Engineer: The target is an alpha/beta fold hydrolase from Actinomycetes: GFLAPNREPDRFSALVLVTPSPCYIDDENYRGGFTRDDIDDLLGSLESNYLGWSSSMAPLIMGNPERPELGEELTASFCRTDPAMAQVFARATFLSDNRADLAAVRVPTLILQCAQDAIAPPEVGAFVHAQIAGSRLVTLDATGHCPQLSAPEATAAAITSFVRAAYR

The starting nanobody, numbered sequentially like the target: QVQLQESGGGLVQPGGSLRLSCAASGTAIERLSLGWYRQAPGKERELVASIIKGPLKLYAESVEGRFTISRDNVKNTLYLQMNSLKPEDTAMYYCRDKRTNSWGQGTQVTVSS

Structure prediction before any mutation:
């Protein structure tokens, strides 16, 4: 998440979540966007075919195919990472379930999402919004899972507007 | 109830091509989480290619660059285009819906001179 500074530098006063997901896996009453078997395939592919996985995942994450440099940069970043450590982080990320922690959030919270995000579909943003009391959900005019990279001006404007409203 | 039927297998020479089809019935194919698997004699079944969330395609390293998975929502059919076939690609090929753990009956691919 992103935290705005406050006048007490050792305390958080606000939270910004960019394309958040507390749980990627579908269950009976929740649409996370993936089956457990989908996640197992992703993790297995990462382990056995890291270069193919990186080349497939990076463009999907960025969601901007007419701007291939975004996906290429992320692919290169993946390829500089130790595959064993990448698998540890991927397992922790894709197998996590943090839904129960959302209700404990008590600070002003902004949730940013994109209308088209292959990683965190709009049902996930709606769930996070419903679980964090008083939160704001903003759908950016952008695509992909990383609007801070693909649409930096729109992302910054939404954050600035939220921070100004929170500190009037 | 999801039902899956493979077709398109056969005998082909090394370097040849085949296109496998998996016709789905019982629900729209875009609601399924589909993959192609294969089992060679004496070996365990292995993932060949998977299509996740429509645009994400994952391949086993051994077939990367040679095989292409695709889906036609109008025909409700999953495809596997197999090019530059090698004798080690000889196997029974299955399609599977991961959401319901439903398998087709398989189609045999034999690569031999």
């Amino acid at each position: 998440g992103f935290l705005a500074p406050n006048r007490e530098p050792d305390r958080f006063s606000a939270l910004v979540l960019v394309t958040p997901s507390p749980c990627y896996i579908d269950d009976e009453n929740y649409r996370g966007g993936f089956t457990r078997d989908d996640i197992d395939d992703l993790l297995g592919s990462l382990e056995s075919n890291y270069l193919g996985w990186s080349s497939s995942m990076a463009p999907l994450i960025m969601g901007n195919p007419e701007r291939p440099e975004l996906g290429e940069e992320l692919t290169a970043s993946f390829c500089r990472t130790d595959p064993a450590m990448a698998q540890v982080f991927a397992r922790a990320t894709f197998l996590s379930d943090n839904r129960a922690d959302l209700a404990a959030v008590r600070v002003p919270t902004l949730i940013l999402q994109c209308a088209q995000d292959a990683i965190a579909p709009p049902e996930v943003g709606a769930f996070v919004h419903a679980q964090i009391a008083g939160s704001r959900l903003v759908t950016l005019d952008a695509t992909g899972h990383c609007p801070q990279l693909s649409a930096p001006e729109a992302t910054a404007a939404a954050i600035t507007s939220f921070v100004r409203a929170a500190y009037r | 109830q999801v039902q899956l039927q493979e077709s398109g297998g056969g005998l082909v020479q090394p370097g040849g091509s085949l296109r496998l089809s998996c016709a789905a019935s019982g629900t729209a194919i875009e609601r399924l989480s589909l993959g192609w698997y294969r089992q060679a004699p004496g070996k365990e079944r292995e993932l060949v290619a998977s299509i996740i969330k429509g645009p994400l395609k994952l391949y086993a390293e051994s077939v990367e660059g040679r095989f292409t998975i695709s889906r036609d929502n109008v025909k409700n059919t999953l495809y596997l285009q197999m090019n530059s076939l090698k004798p080690e690609d000889t196997a029974m090929y299955y399609c599977r819906d991961k959401r319901t753990n439903s398998w087709g009956q398989g189609t045999q691919v034999t690569v031999s001179s």

Analyst: All structures and binding outcomes here are computed predictions, not measurements.

Engineer: True or false: the variant with S33N, S50Y and L58V binds less tightly than the starting design.

Analyst: True, and by a large predicted margin. The binder's Ser33 and Ser50 originally hydrogen-bond to the target's Asp38 and Asp41, while its Leu58 rests against the target's Asp41, Leu42 and Ser45. The variant has no reliable pose, so crowding by tyrosine is only a guess.

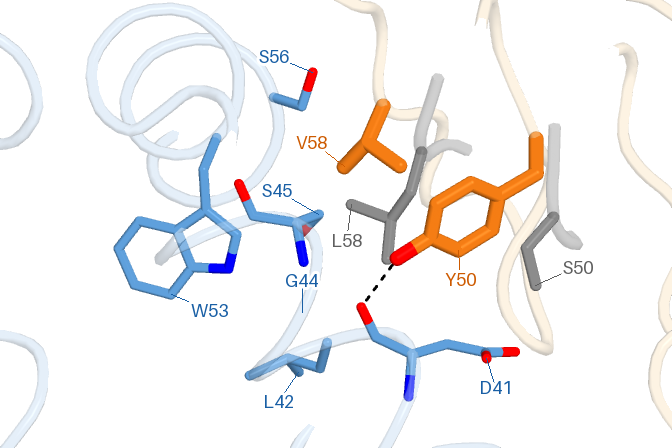
L58V and S50Y near the target's Asp41, Leu42 and Ser45, with old side chains gray, new ones orange and target residues blue. In every panel, a dashed line is a polar contact in that particular model; only those that persist from model to model count as bonds in the text.

Engineer: I need a binder at least as good as the starting design. Does S33Y with Y59H clear that bar?

Analyst: Yes, it is predicted to surpass it, and both replacements carry forward. In CDR1, Tyr33 lies against the target's Asp37, Asp38 and Asp41 and hydrogen-bonds to all three, where serine bonded only to Asp38. A ring with a hydroxyl plausibly suits this acidic stretch. In CDR2, His59 keeps the backbone bond to the target's Asn49, though Ser50 loses its hydrogen bond.

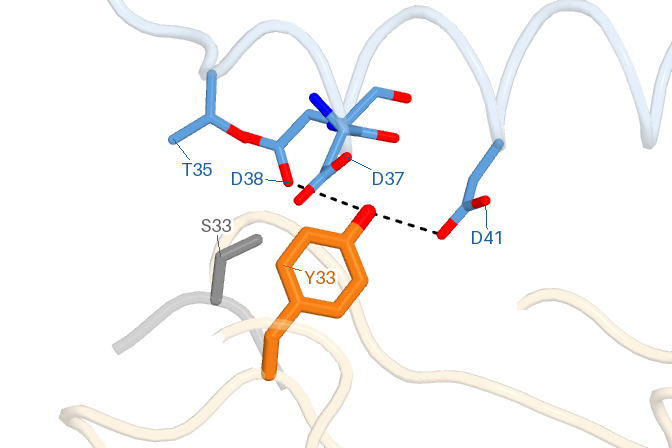
S33Y beside the target's Asp37, Asp38 and Asp41.

Engineer: I'm thinking about L56M and K98R. Worth it?

Analyst: Probably not; predicted binding falls sharply. Met56 in CDR2 keeps leucine's contacts with the target's Leu42, Met57 and Leu60 but loses Ser56. Arg98 in CDR3 retains the salt bridge to the target's Asp41. The binder's Tyr33 loses several hydrogen bonds, which may contribute.

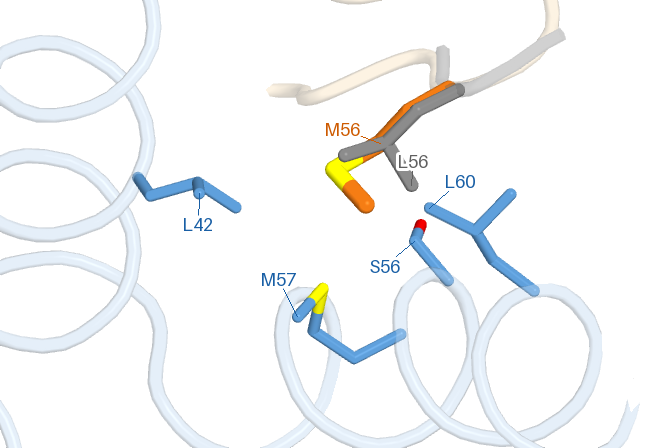
L56M among the target's Leu42, Ser56, Met57 and Leu60.

Engineer: Verdict on I52V, P55I and L56M?

Analyst: Beneficial in the prediction, making this the best design so far. The smaller Val52 stays on the target's Asp38 but leaves Leu42. Ile55, like proline, only grazes the target. Met56 trades the target's Ser56 for Phe34, so its flexible chain may suit that hydrophobic patch alongside these new neighbours.

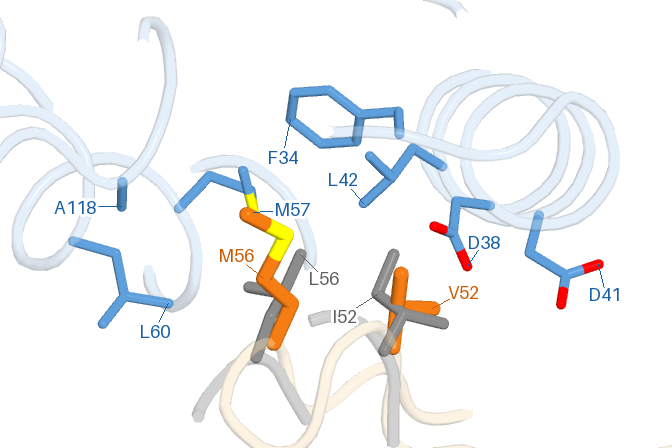
L56M and I52V near the target's Phe34, Asp38, Leu42 and Met57.

Engineer: Can G54E, K57P and K98R together out-bind the best design so far?

Analyst: Yes, the prediction says they can, and all three stay. Glu54 makes no lasting contact, and Pro57 preserves the backbone bond to the target's Ser56. Arg98 bridges to the target's Asp41 and adds packing on Asp37. The binder's Ser50 regains its bond, and its Lys53 adds contacts with the target's Asp38 and Ala118, though Met56 leaves the target's Phe34. Since K98R also appears in an unfavorable variant, context seems to matter.

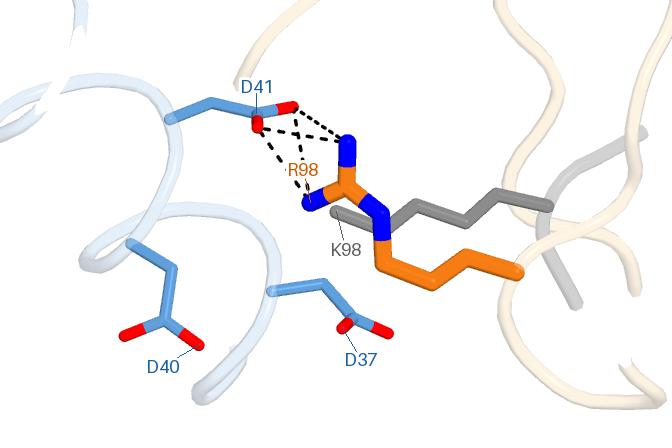
K98R beside the target's Asp37 and Asp41.

Engineer: True or false: Y33S, M56L and R98K weaken binding relative to the best design so far.

Analyst: True, the modelled binding is weaker. Ser33 merely brushes the target's Asp37, giving up tyrosine's hydrogen bonds. Leu56 loses the target's Leu42, and Lys98 keeps its salt bridge but loses the packing on Asp37. All three reversions shed contacts, so the blame can't be assigned.

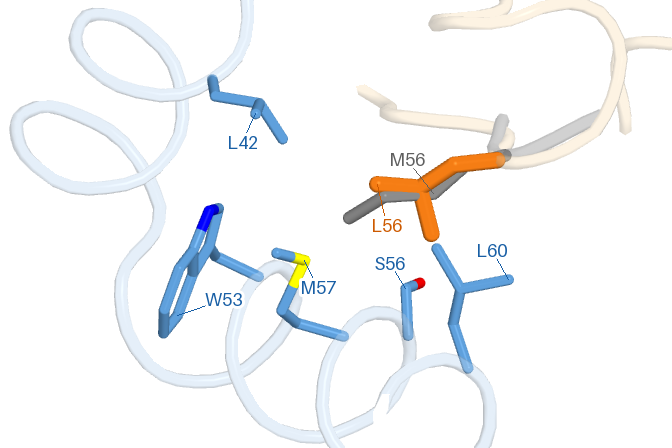
M56L near the target's Leu42, Met57 and Leu60.

Engineer: I need to at least match the best design so far. Do L58I and N101G manage that?

Analyst: No, they are predicted to fall short. Ile58 keeps the target's Asp41 and Ser45 but loses Leu42, perhaps because it branches closer to the backbone. Position 101 in CDR3 has no stable contact either way. The binder's Tyr33 and Ser50 also each lose a hydrogen bond.

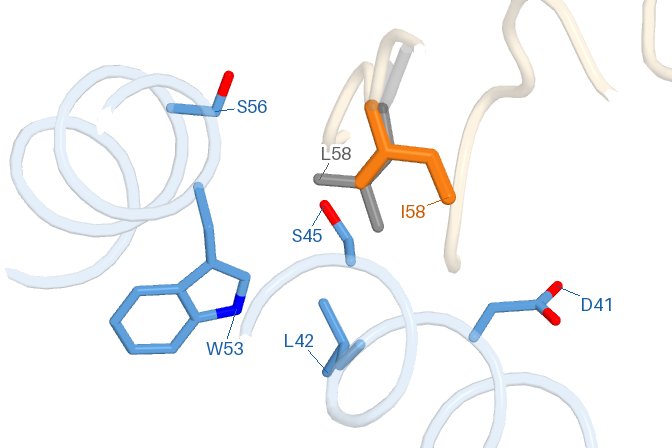
L58I beside the target's Asp41, Leu42 and Ser45.

Engineer: Are Y33R and H59T worth trying?

Analyst: Probably not; a large loss of binding is expected. Arg33 forms a salt bridge to the target's Asp38 but gives up the ring's packing across three aspartates. Thr59 keeps the backbone bond to the target's Asn49. Opposite charge apparently can't replace tyrosine's fit, though the binder's Ser50 and Lys53 lose contacts too.

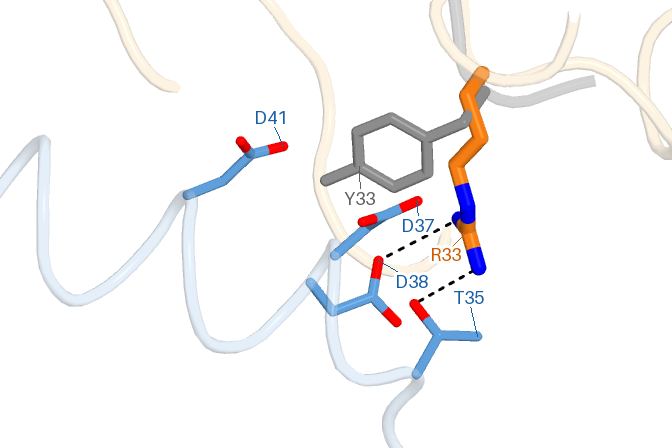
Y33R facing the target's Asp37, Asp38 and Asp41.

Engineer: What's the verdict on V52Y, K53F and I55Y?

Analyst: Strongly detrimental, as modelled, with no dependable pose. Before, Val52 sits against the target's Asp38 and Leu42, and Ile55 against Leu60. Lys53 hydrogen-bonds to the backbone of the target's Gly33 and Ala118. Phenylalanine's side chain can't donate those bonds, and three rings may overcrowd CDR2.

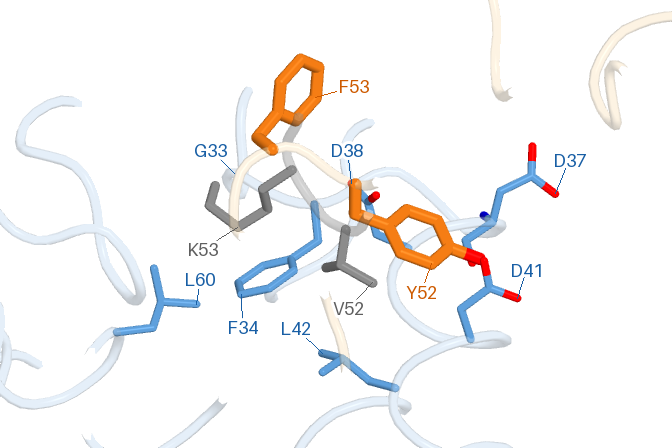
K53F and V52Y laid onto the earlier pose, near the target's Gly33, Phe34 and Asp38.

Engineer: Can the S50D, I55M and M56L variant beat the best design so far?

Analyst: No, its predicted binding is far weaker. Asp50 replaces a hydrogen bond to the target's Asp41 with a nearby negative charge, which probably repels it. Met55 still touches the target's Leu60, while Leu56 again loses Leu42.

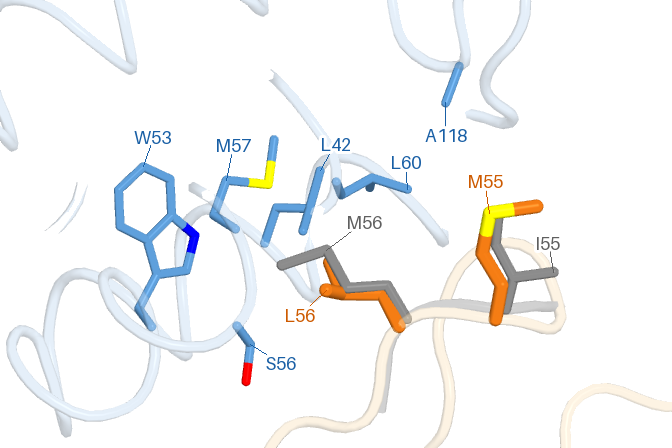
M56L and I55M near the target's Leu42, Met57 and Leu60.

Engineer: True or false: Y33R, I51V and V52L bind less tightly than the best design so far.

Analyst: True, much less tightly in the prediction. Arg33 now bridges to the target's Asp37 and Asp41, yet the binder's Ser50 and Lys53 again lose contacts. Val51 drops a marginal touch on the target's Asp38, and Leu52 keeps valine's partners. Extra salt bridges seem not to compensate for losing tyrosine.

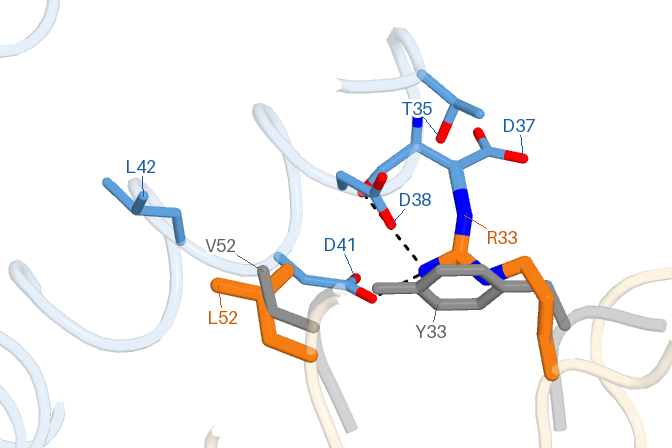
Y33R and V52L near the target's Asp37, Asp38, Asp41 and Leu42.

Engineer: My bar is the best design so far. Do I51T, I55F and P57L clear it?

Analyst: No, modelled binding is lower. Thr51 remains marginal. Phe55 spreads from the target's Leu60 onto Phe34, Met57 and Ala118, and Leu57 swaps the backbone bond to the target's Ser56 for packing on Asp41, Leu42 and Ser45. But the binder's Tyr33 and Lys53 lose bonds to the target's Asp38, suggesting that the added packing displaces the loop at a cost.

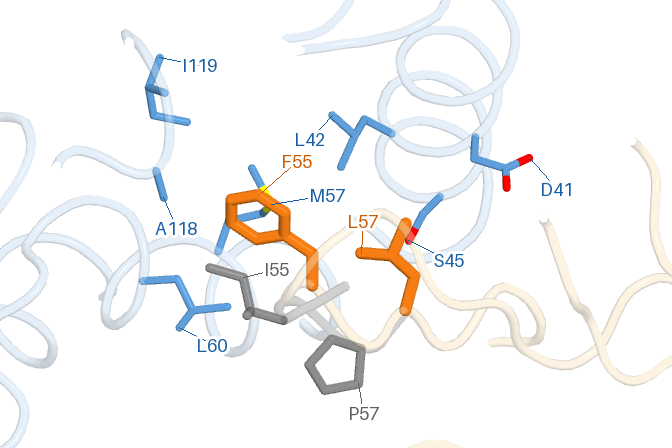
I55F and P57L near the target's Leu42, Met57 and Leu60, with the old binder laid onto the new pose.

Engineer: I'm considering I51Y, K53W and M56K. Worth it?

Analyst: Probably not; predicted binding drops steeply, and no credible pose emerges. Tyr51 adds bulk at a position that hardly meets the target. Trp53 removes the amine that likely bonds to the target's backbone, and Lys56 may force a charge against the target's hydrophobic Leu42, Met57 and Leu60.

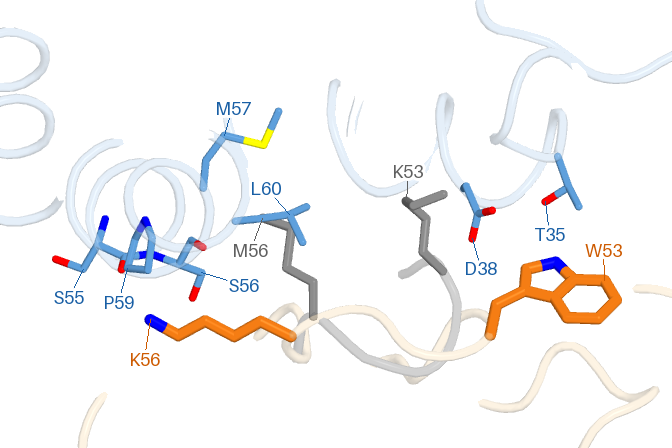
K53W and M56K laid onto the earlier pose, near the target's Asp38, Met57 and Leu60.

Engineer: Your verdict on V52I, K53M and H59Y?

Analyst: Detrimental, with a large predicted loss. Met53 touches the target's Phe34 and Leu60 but makes none of lysine's hydrogen bonds, suggesting that a long chain needs its polar tip here. Ile52 shifts from the target's Asp38 to Asp41, and Tyr59 keeps the backbone bond to Asn49.

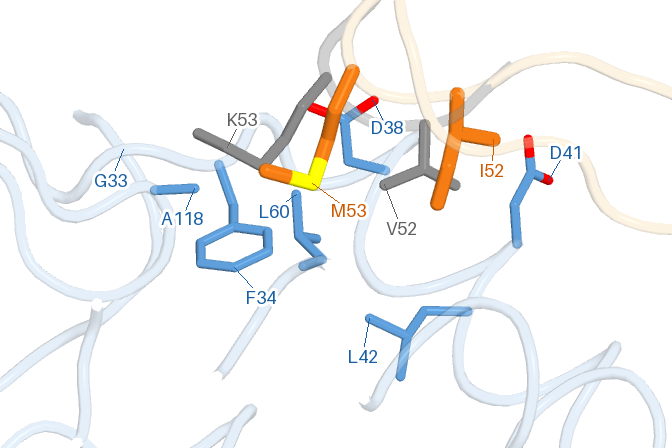
K53M and V52I near the target's Gly33, Phe34, Asp38 and Ala118.

Engineer: Can Y33S with I55P out-bind the best design so far?

Analyst: No, it is predicted to fall far short. Ser33 hardly reaches the target's Asp37, and Pro55 loses the target's Leu60. Both the acidic and the hydrophobic patches lose coverage, which plausibly explains the drop.

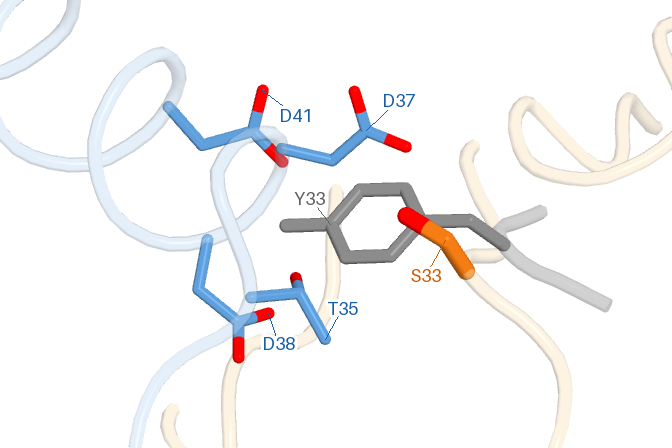
Y33S beside the target's Asp37, Asp38 and Asp41.

Engineer: True or false: V52H and K53I bind less tightly than the best design so far.

Analyst: True, with much weaker predicted binding and no trustworthy pose. His52 puts a polar ring where valine meets the target's Asp38 and Leu42. Ile53 can't reproduce lysine's side-chain hydrogen bonds, a likely contributor.

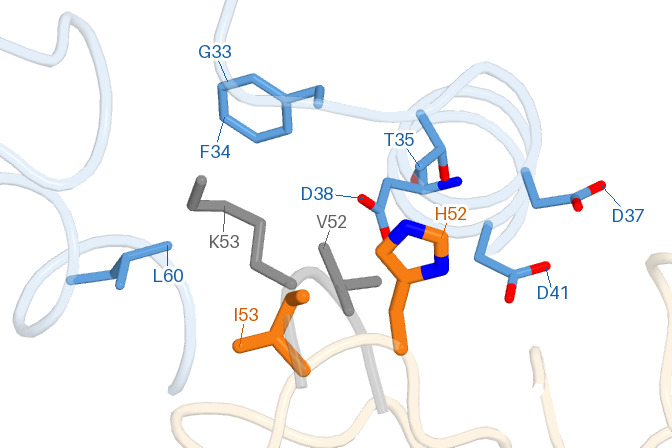
V52H and K53I laid onto the earlier pose, near the target's Gly33, Phe34 and Asp38.

Engineer: I need something as good as the best design so far. Do Y33S and V52I qualify?

Analyst: No, they miss by a wide predicted margin. Ile52 adds the target's Asp41 to valine's contacts, but Ser33 retains only packing on Asp37, and the binder's Lys53 loses its backbone bond to the target's Asp38. Losing tyrosine's network is again the likeliest cause.

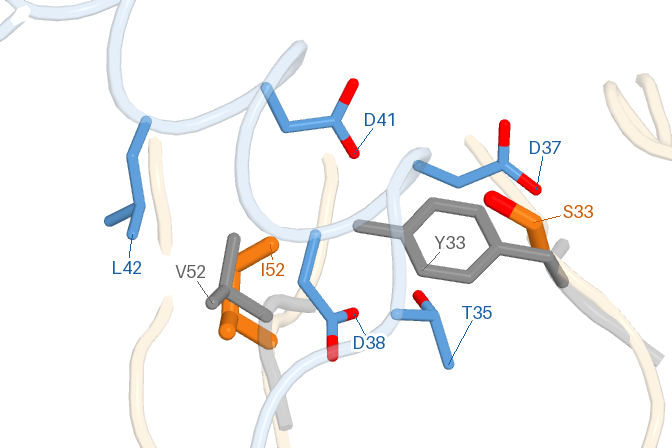
V52I and Y33S near the target's Asp37, Asp38, Asp41 and Leu42.

Engineer: Which design is best overall?

Analyst: The one carrying S33Y, I52V, G54E, P55I, L56M, K57P, Y59H and K98R. It has a confidently modelled interface and is predicted to bind far better than the starting design: QVQLQESGGGLVQPGGSLRLSCAASGTAIERLYLGWYRQAPGKERELVASIVKEIMPLHAESVEGRFTISRDNVKNTLYLQMNSLKPEDTAMYYCRDRRTNSWGQGTQVTVSS

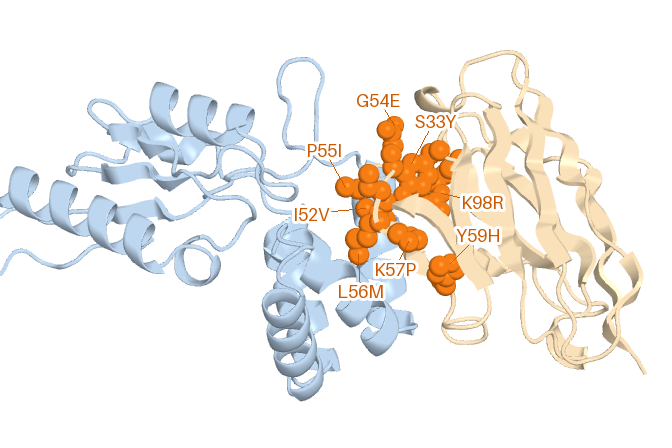
The final complex, with the target pale blue, the binder pale orange and side chains that differ from the start as orange spheres.

Engineer: What does this target want from a binder?

Analyst: Every variant combines replacements, so individual roles are inferred. Against the target's Asp37, Asp38 and Asp41, the predictions favor tyrosine at binder position 33 for packing and hydrogen bonds, a small neutral serine at 50, and a positive side chain at 98, arginine in the best design. They favor lysine at 53 to reach the backbone of the target's Gly33 and Ala118.

Across the target's Leu42, Met57 and Leu60, they favor moderately sized hydrophobic residues: the binder's Val52, Ile55, Met56 and Leu58. Binder positions 57 and 59 bond through their backbones, so their side chains may matter less, while the framework's Glu61 and Glu64 hold contacts with the target's Asn49.

The predictions argue against serine or arginine in place of the binder's Tyr33, negative charge at 50, hydrophobic replacements for Lys53, and crowding CDR2 with rings. Added contacts don't appear to pay when they cost the hydrogen bonds around the target's aspartates.